# A miniprotein binder for a Diabrotica C-type lectin domain

Our target is a C-type lectin domain-containing protein from Diabrotica.

Target sequence: MFRLFEALLLLCVWQLVYISDASPQFGISKIGVSWIEAVQYCKSNSWQLVKIENKEKNDAIAKFLLERSVVHPGEAVWTSGTKRTNGTKWRWIDGKDVTFTNWNTGEPNNKRGDLSCISVYRSKSGVAVWDDVPCEASDVKYYPLCEKELCFLLS

Starting binder: NEFDDFDKPNDPMMQEFLKMLKEFAKANGLSKETKKKFRDYFILSQNVADPGDYDFEEMFGITEEEEELIEELLEQLMEKRKKRRQ

The predicted pose of the binder on its target:
Amino acid sequence: MFRLFEALLLLCVWQLVYISDASPQFGISKIGVSWIEAVQYCKSNSWQLVKIENKEKNDAIAKFLLERSVVHPGEAVWTSGTKRTNGTKWRWIDGKDVTFTNWNTGEPNNKRGDLSCISVYRSKSGVAVWDDVPCEASDVKYYPLCEKELCFLLS
Amino acid sequence: NEFDDFDKPNDPMMQEFLKMLKEFAKANGLSKETKKKFRDYFILSQNVADPGDYDFEEMFGITEEEEELIEELLEQLMEKRKKRRQ
């Protein structure tokens, strides 16, 4: 007879094996929101505001933005990346350091003194490029870009 | 034209907090701006892995007076949830 905990671990292992062979699954809401609102939006749907850990995922995001007709200028997406108040490091909200980056030319350039967050848009050349903006920015429409959490027991 | 890959948010903790914040804000005369600060504070504190690494008061522009109030609100929430788990 399986314990509940052991059954959940087996499901998580099965998901990890399956997902390691598949593309990341993304979701979006085309509603302009603040970064904080984007965090809550993804969470309330049992997803997470995206992390971009490598070039392959960055390229997959560029393709997804094209598929969803997220158009620069005027539209962009939030990621979970933010710079902490007293730090010089960018981190994802799960606490992991941002190591891979794809900053647009001249970025990051947001002034210190307010919360800075990582936004992304698809450039004219078709690349997902990063911008650092105030987390309350509304100069364009910023949409929550969510990704499916693989398994909360192993995250 | 709004497009949404999602249907139905389901976050009972957040719903309970927002109900308490509404009542607390009325009782204490909180401005619309202060209510937003408290909402954002709560959202971030529940979602980051290392909340101690953040200066939420600086990030959200929480004044000393507002800090006393949000601490009181969070204590009320914690007490209410502790009683429900007994």

All the structures and binding effects we discuss come from computer prediction, not from laboratory measurement.

## The binder's first loop and second helix

In the p.Glu2Asp + p.Ala27Lys + p.Asn47Val + p.Ala49Ser variant, predicted recognition of the target is poorer than in the template, our best design so far. Binder Val47 adds the target's Lys43 and Ile93 to a contact with Val39, but Ser49 gives up backbone pairing with target Ile93. The pose shifts and the binder's amino terminus loses contacts, perhaps outweighing the new packing.

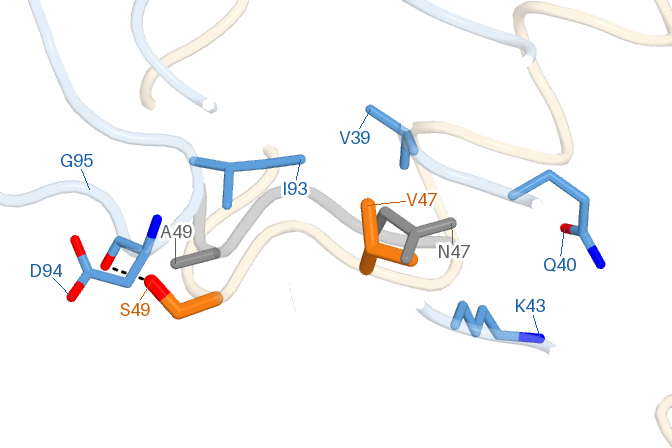
Here are p.Asn47Val + p.Ala49Ser near target Val39, Lys43 and Ile93, with old side chains gray, new ones orange and target residues blue. Here and below, any dashes link polar atoms that lie close in one sampled model; some don't hold up in repeat predictions, and the text doesn't count them.

With p.Phe3Ile + p.Asp4Pro + p.Asp53Asn + p.Asp55Gly applied, predicted binding is sharply reduced, and no reliable complex emerges. In the template, Asp4 hydrogen-bonds to target Tyr41 and Asp53 forms a salt bridge with target Arg91. Proline and neutral asparagine cannot reproduce those interactions, which may contribute.

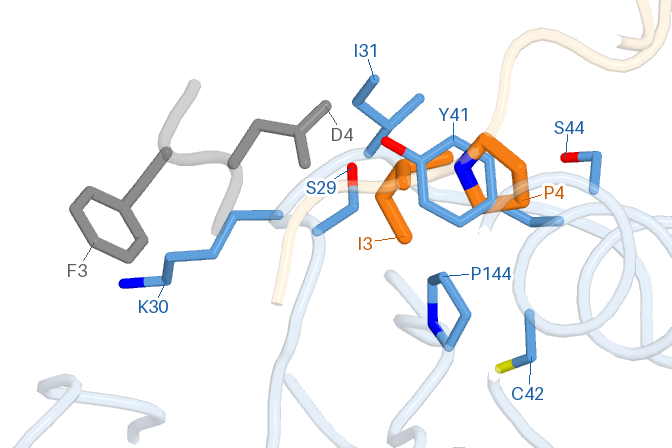
We see p.Phe3Ile + p.Asp4Pro overlaid on the template's pose near target Ser29, Lys30 and Tyr41.

With p.Leu44Val + p.Glu58Leu in place, the binder is predicted to fall far short of the template, and its position becomes uncertain. Binder Glu58 has no steady contact to lose, whereas Leu44 rests on target Trp35 and Ile36. Valine is shorter and less suited to a helix, making it the likelier culprit.

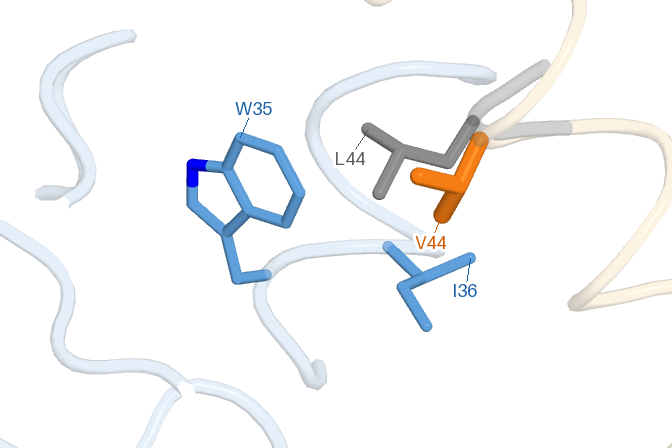
This is p.Leu44Val beside target Trp35 and Ile36.

From what the model says, p.Glu2Gln + p.Phe6Gln + p.Ala49Ile + p.Tyr54Phe likely weakens binding greatly, leaving no trustworthy pose. The template's Phe6 fills a pocket lined by target Gly27, Ile28, Tyr41, Asn45, Trp47 and Cys146. Polar glutamine seems a poor filling for it, though we cannot separate the mutations.

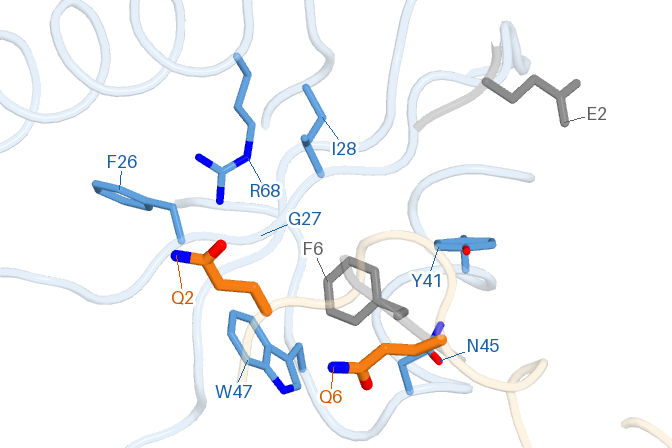
The template's pose carries p.Phe6Gln + p.Glu2Gln near target Ile28, Tyr41 and Trp47.

In the p.Pro9Lys + p.Leu44Phe variant, modelled recognition is poorer than in the template. Binder Lys9 still touches target Ser44, and Phe44 reaches beyond target Trp35 and Ile36 to Leu115. Yet the pose moves, and binder Asp4 loses target Ser29 and Tyr41. The bulkier ring may be displacing the binder.

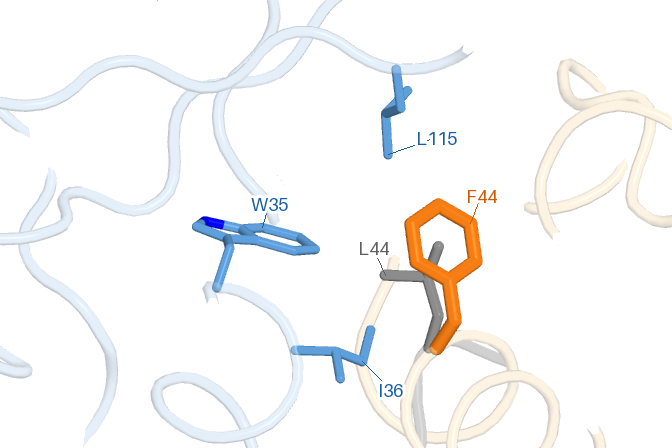
Here p.Leu44Phe faces target Trp35, Ile36 and Leu115.

## The target helix around Gln40

With p.Met14Phe + p.Ile43Lys applied, binding is presumably much reduced, and the model cannot place the binder with confidence. The template's Met14 touches target Gln40, while Ile43 lies against target Ile36, Val39 and Gln40. Burying a lysine's charge on that largely nonpolar patch is probably costly.

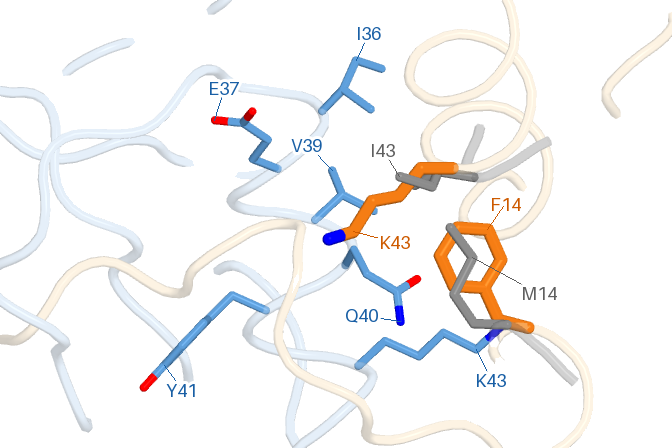
We see p.Ile43Lys + p.Met14Phe on the template's pose near target Ile36, Val39 and Gln40.

With p.Lys8Leu + p.Asn47Gln + p.Asp53Asn + p.Phe60His in place, the binder is expected to underperform the template badly, with no dependable pose. Binder Lys8 only grazes target Asn45. More plausible causes are the lost charge opposite target Arg91 and a more polar ring where binder Phe60 covers target Ile36.

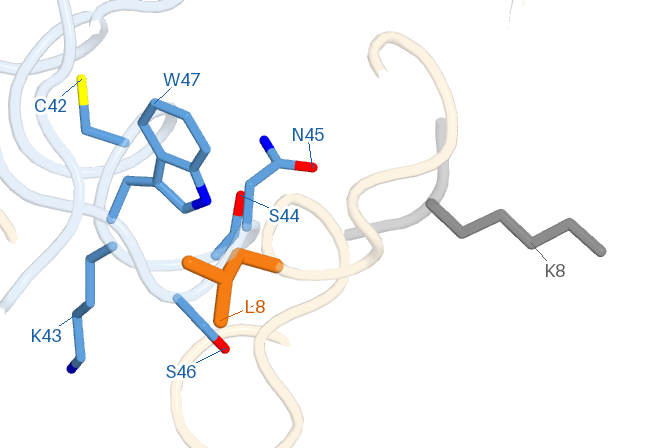
This overlay on the template's pose shows p.Lys8Leu near target Ser44, Asn45 and Trp47.

According to the model, p.Asn1Met + p.Met14Tyr likely enhances binding. Binder position 1 has no steady contact before or after, and Tyr14 leans on target Gln40 as methionine does. A flat ring may cover that glutamine better, but the contacts alone do not explain the gain. Both mutations enter the template.

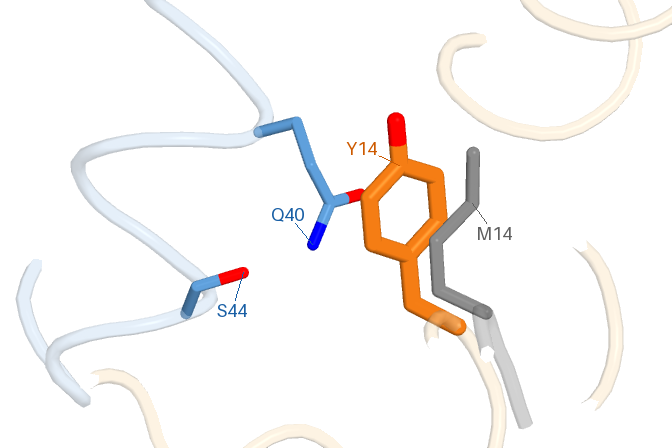
Here is p.Met14Tyr beside target Gln40 and Ser44.

In the p.Phe3His + p.Asp7Ser + p.Ile43Leu + p.Asp53Glu variant, predicted recognition is far poorer than in this new template. Binder His3 abandons phenylalanine's contacts with target Lys30 and Arg68, Asp5 unpairs from target Ile28, and Leu43 misses target Val39. Binder Glu53 keeps the bridge to target Arg91, so I suspect the losses elsewhere.

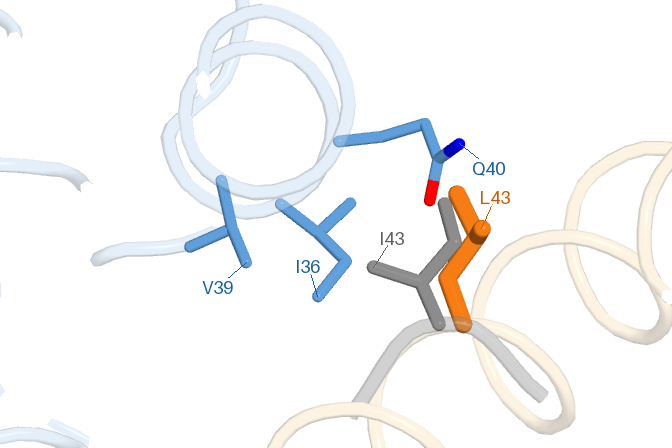
We see p.Ile43Leu against target Ile36, Val39 and Gln40.

With p.Asp40Met + p.Leu44Asp applied, predicted binding is severely reduced, and the arrangement is left in doubt. Replacing binder Asp40 removes a negative charge near target Glu136, which might help. But Asp44 puts a carboxylate where leucine meets target Trp35 and Ile36, probably the larger effect.

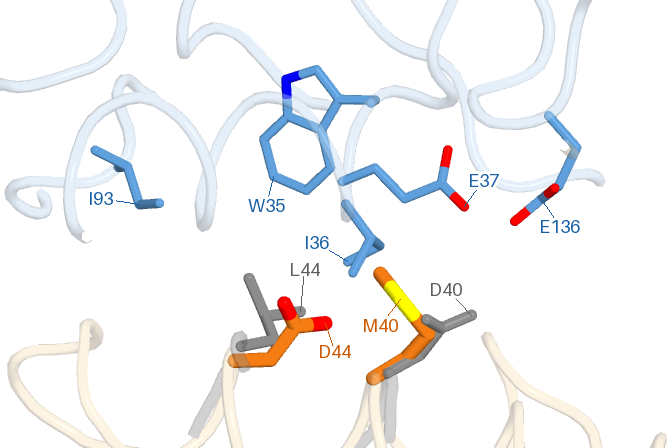
The template's pose carries p.Asp40Met + p.Leu44Asp near target Trp35, Ile36 and Glu136.

## The target's Trp47 pocket and its surroundings

With p.Phe3Leu + p.Phe6Ala + p.Pro9Tyr + p.Glu58Ala in place, the binder roughly matches the template in predicted binding. Position 6 leaves the pocket, but the pose shifts, Leu3 moves in, and binder Met1 pairs with the backbone of target Ile28. Apparently the pocket accepts a hydrophobic side chain from either position. We keep the template.

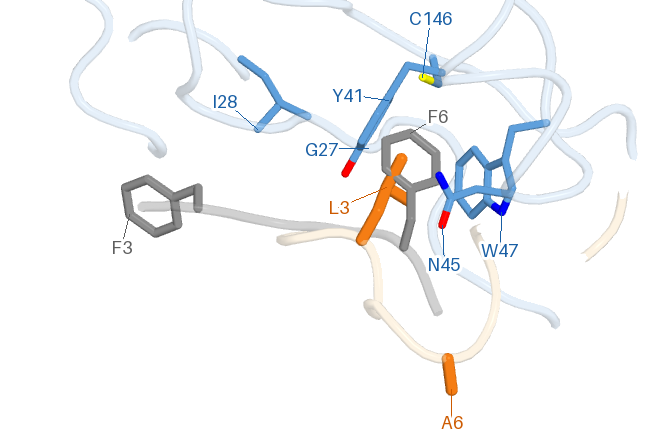
Here are p.Phe3Leu + p.Phe6Ala near target Ile28, Tyr41 and Trp47, with the old binder laid onto the new pose.

From what the model says, p.Asp11Leu + p.Tyr14Lys + p.Gln46Asn + p.Glu58Ser likely diminishes binding greatly, and no convincing complex forms. The template's Asp11 hydrogen-bonds to target Gln40 and forms a salt bridge with target Lys43. Leucine can do neither, and Lys14 may bring an unwelcome positive charge to that area.

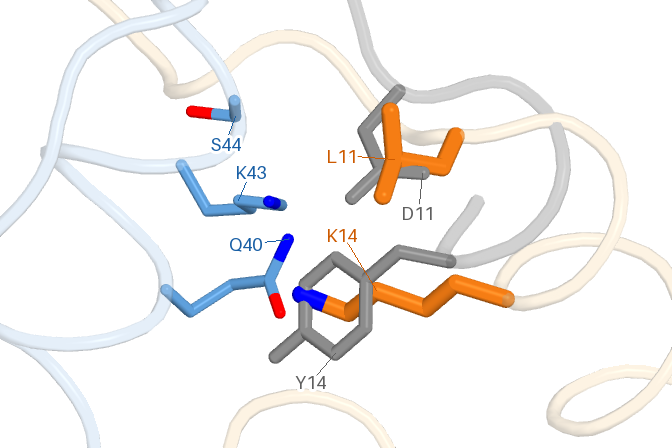
This is p.Asp11Leu + p.Tyr14Lys by target Gln40, Lys43 and Ser44.

In the p.Phe6Asp + p.Pro9Asn + p.Asp53Glu + p.Tyr54Phe variant, predicted recognition is improved over the template. Binder Asp6 leaves the pocket and Asn9 only brushes target Ser44, but the pose shifts: Phe3 takes the pocket, and Met1 pairs with the target backbone at Phe26 and Ile28.

Further along the binder, Glu53 keeps target Arg91 and gains backbone bonds to target Thr85 and Asn86, while Phe54 contacts target Thr82 as well as Arg84. Both mutations also appear in variants that fare badly, so the combination seems to matter. This becomes our template.

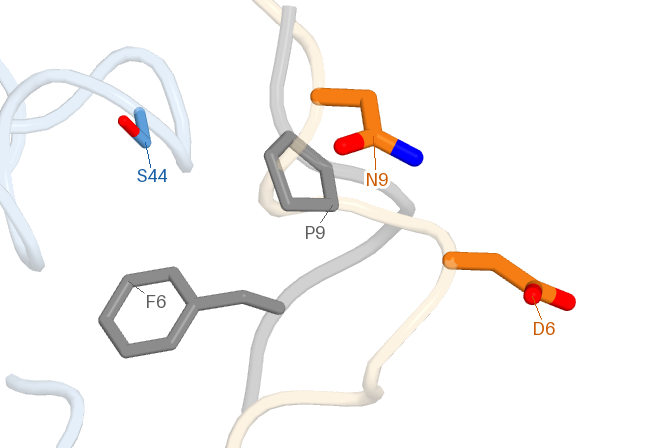
We see p.Phe6Asp + p.Pro9Asn near target Ser44, with the old binder laid onto the new pose.

With p.Phe3Val + p.Ala27Lys applied, binding is presumably much reduced. Binder position 27 stays off the interface, while Val3 loses the pocket and Met1 loses its backbone pairing. Valine is probably too small for this anchoring role, and Phe6 is no longer there to step in.

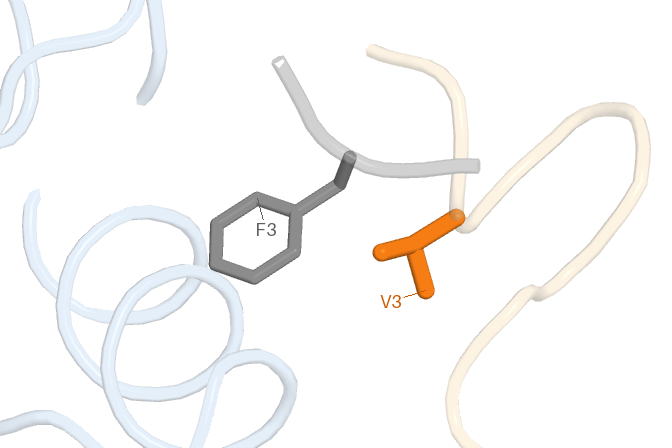
Here is p.Phe3Val, with the old binder laid onto the new pose and no target residue close enough to draw.

## The target's Arg84, Arg91 and Ile93

With p.Asp7Glu + p.Glu53Asn + p.Phe54Met + p.Glu58Lys in place, the binder is predicted to trail the template widely, without a credible pose. Binder Asn53 cannot keep the salt bridge to target Arg91, and Met54 removes the ring lying against target Arg84. Adding Lys58 may further spoil the charge match.

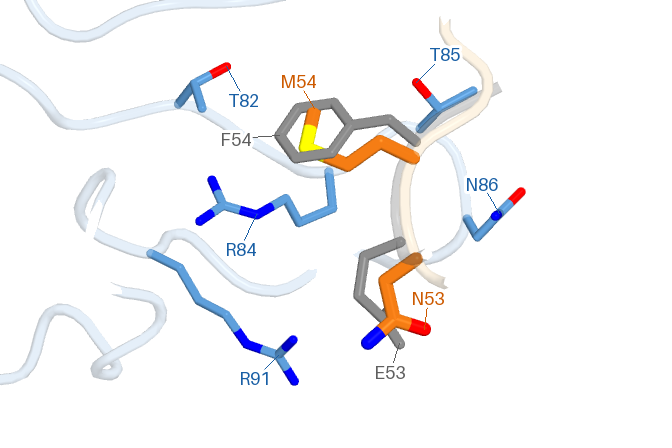
The template's pose carries p.Glu53Asn + p.Phe54Met near target Thr82, Arg84 and Arg91.

By the model's account, p.Tyr14Leu + p.Asn47Val likely diminishes binding substantially. Binder Leu14 still touches target Gln40, and Val47 again adds target Lys43 and Ile93. However, binder Asn10 loses its hydrogen bonds to target Ser44 and Ser46, suggesting that the extra packing comes at a neighbouring loop's expense.

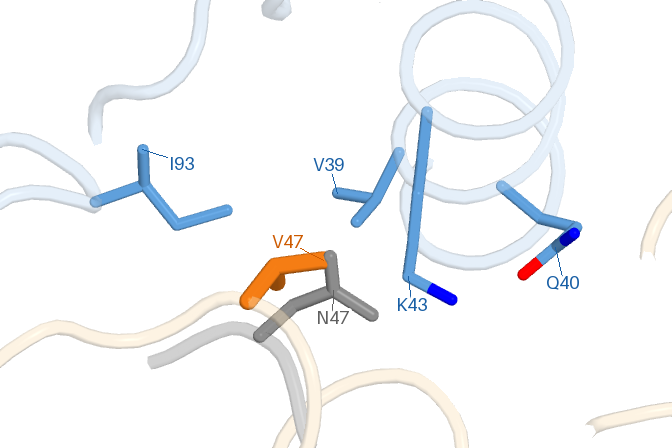
This is p.Asn47Val among target Val39, Lys43 and Ile93.

In the p.Lys8Arg + p.Ala49Ile + p.Asp50Pro + p.Glu53Ile variant, computed recognition is far poorer than in the template. Binder Asp50 and Glu53 supply salt bridges to target Arg84 and Arg91, which proline and isoleucine cannot make. A new bridge from binder Glu58 to Arg84 apparently fails to compensate, and binder Asn10 also loses its hydrogen bonds.

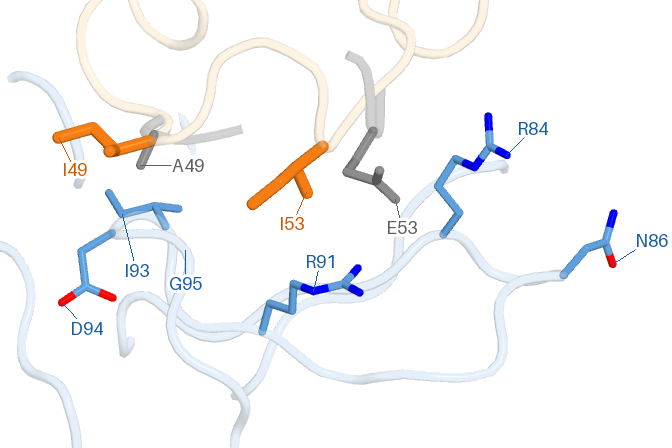
We see p.Glu53Ile + p.Ala49Ile near target Arg84, Arg91 and Ile93.

With p.Asn47Leu + p.Asp50Leu applied, predicted binding is strongly reduced. Both leucines reach target Ile93, but binder position 50 forfeits its salt bridges and Ala49 loses its backbone bond to Ile93. Nonpolar contact seems a poor trade for these polar interactions.

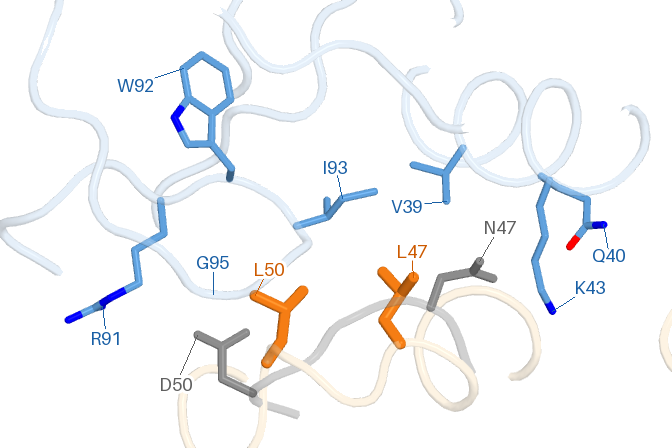
Here are p.Asn47Leu + p.Asp50Leu near target Val39, Arg91 and Ile93.

## What this target wants

Our best design carries p.Asn1Met + p.Phe6Asp + p.Pro9Asn + p.Met14Tyr + p.Asp53Glu + p.Tyr54Phe. It has a confidently modelled interface and is predicted to bind better than the starting design.

Final binder: MEFDDDDKNNDPMYQEFLKMLKEFAKANGLSKETKKKFRDYFILSQNVADPGEFDFEEMFGITEEEEELIEELLEQLMEKRKKRRQ

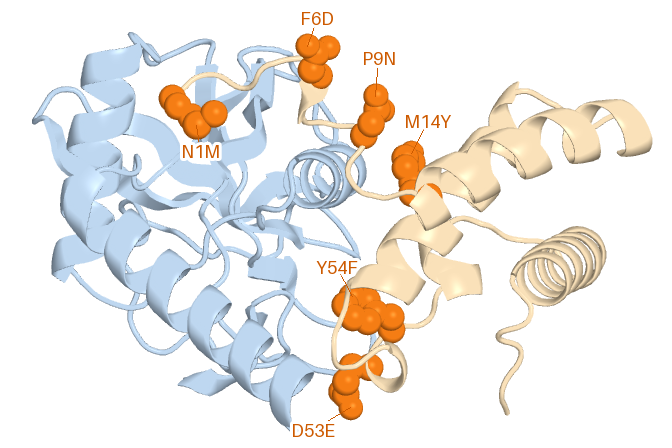
The whole complex shows the target in pale blue, the binder in pale orange and side chains that differ from the start as orange spheres.

Since mutations always come in groups, these lessons are inferences. The predictions favor a large hydrophobic side chain in the target's Tyr41 and Trp47 pocket, here binder Phe3, with Met1 pairing along the adjacent strand. They favor nonpolar binder Ile43, Leu44 and Phe60 over the target's Trp35, Ile36 and Val39 patch, and Tyr14 against target Gln40.

Around that core, they favor complementary charges: binder Asp11 opposite target Lys43, and binder Asp50 and Glu53 opposite the target's Arg84 and Arg91 pair, with aromatic Phe54 alongside. They also favor keeping the binder's small, polar Asn47 and the backbone bonds from Asn10 and Ala49.

The predictions argue against leaving the pocket empty, resizing or charging the binder's nonpolar positions 43 and 44, and trading the acids that face the target's arginines for extra hydrophobic contact.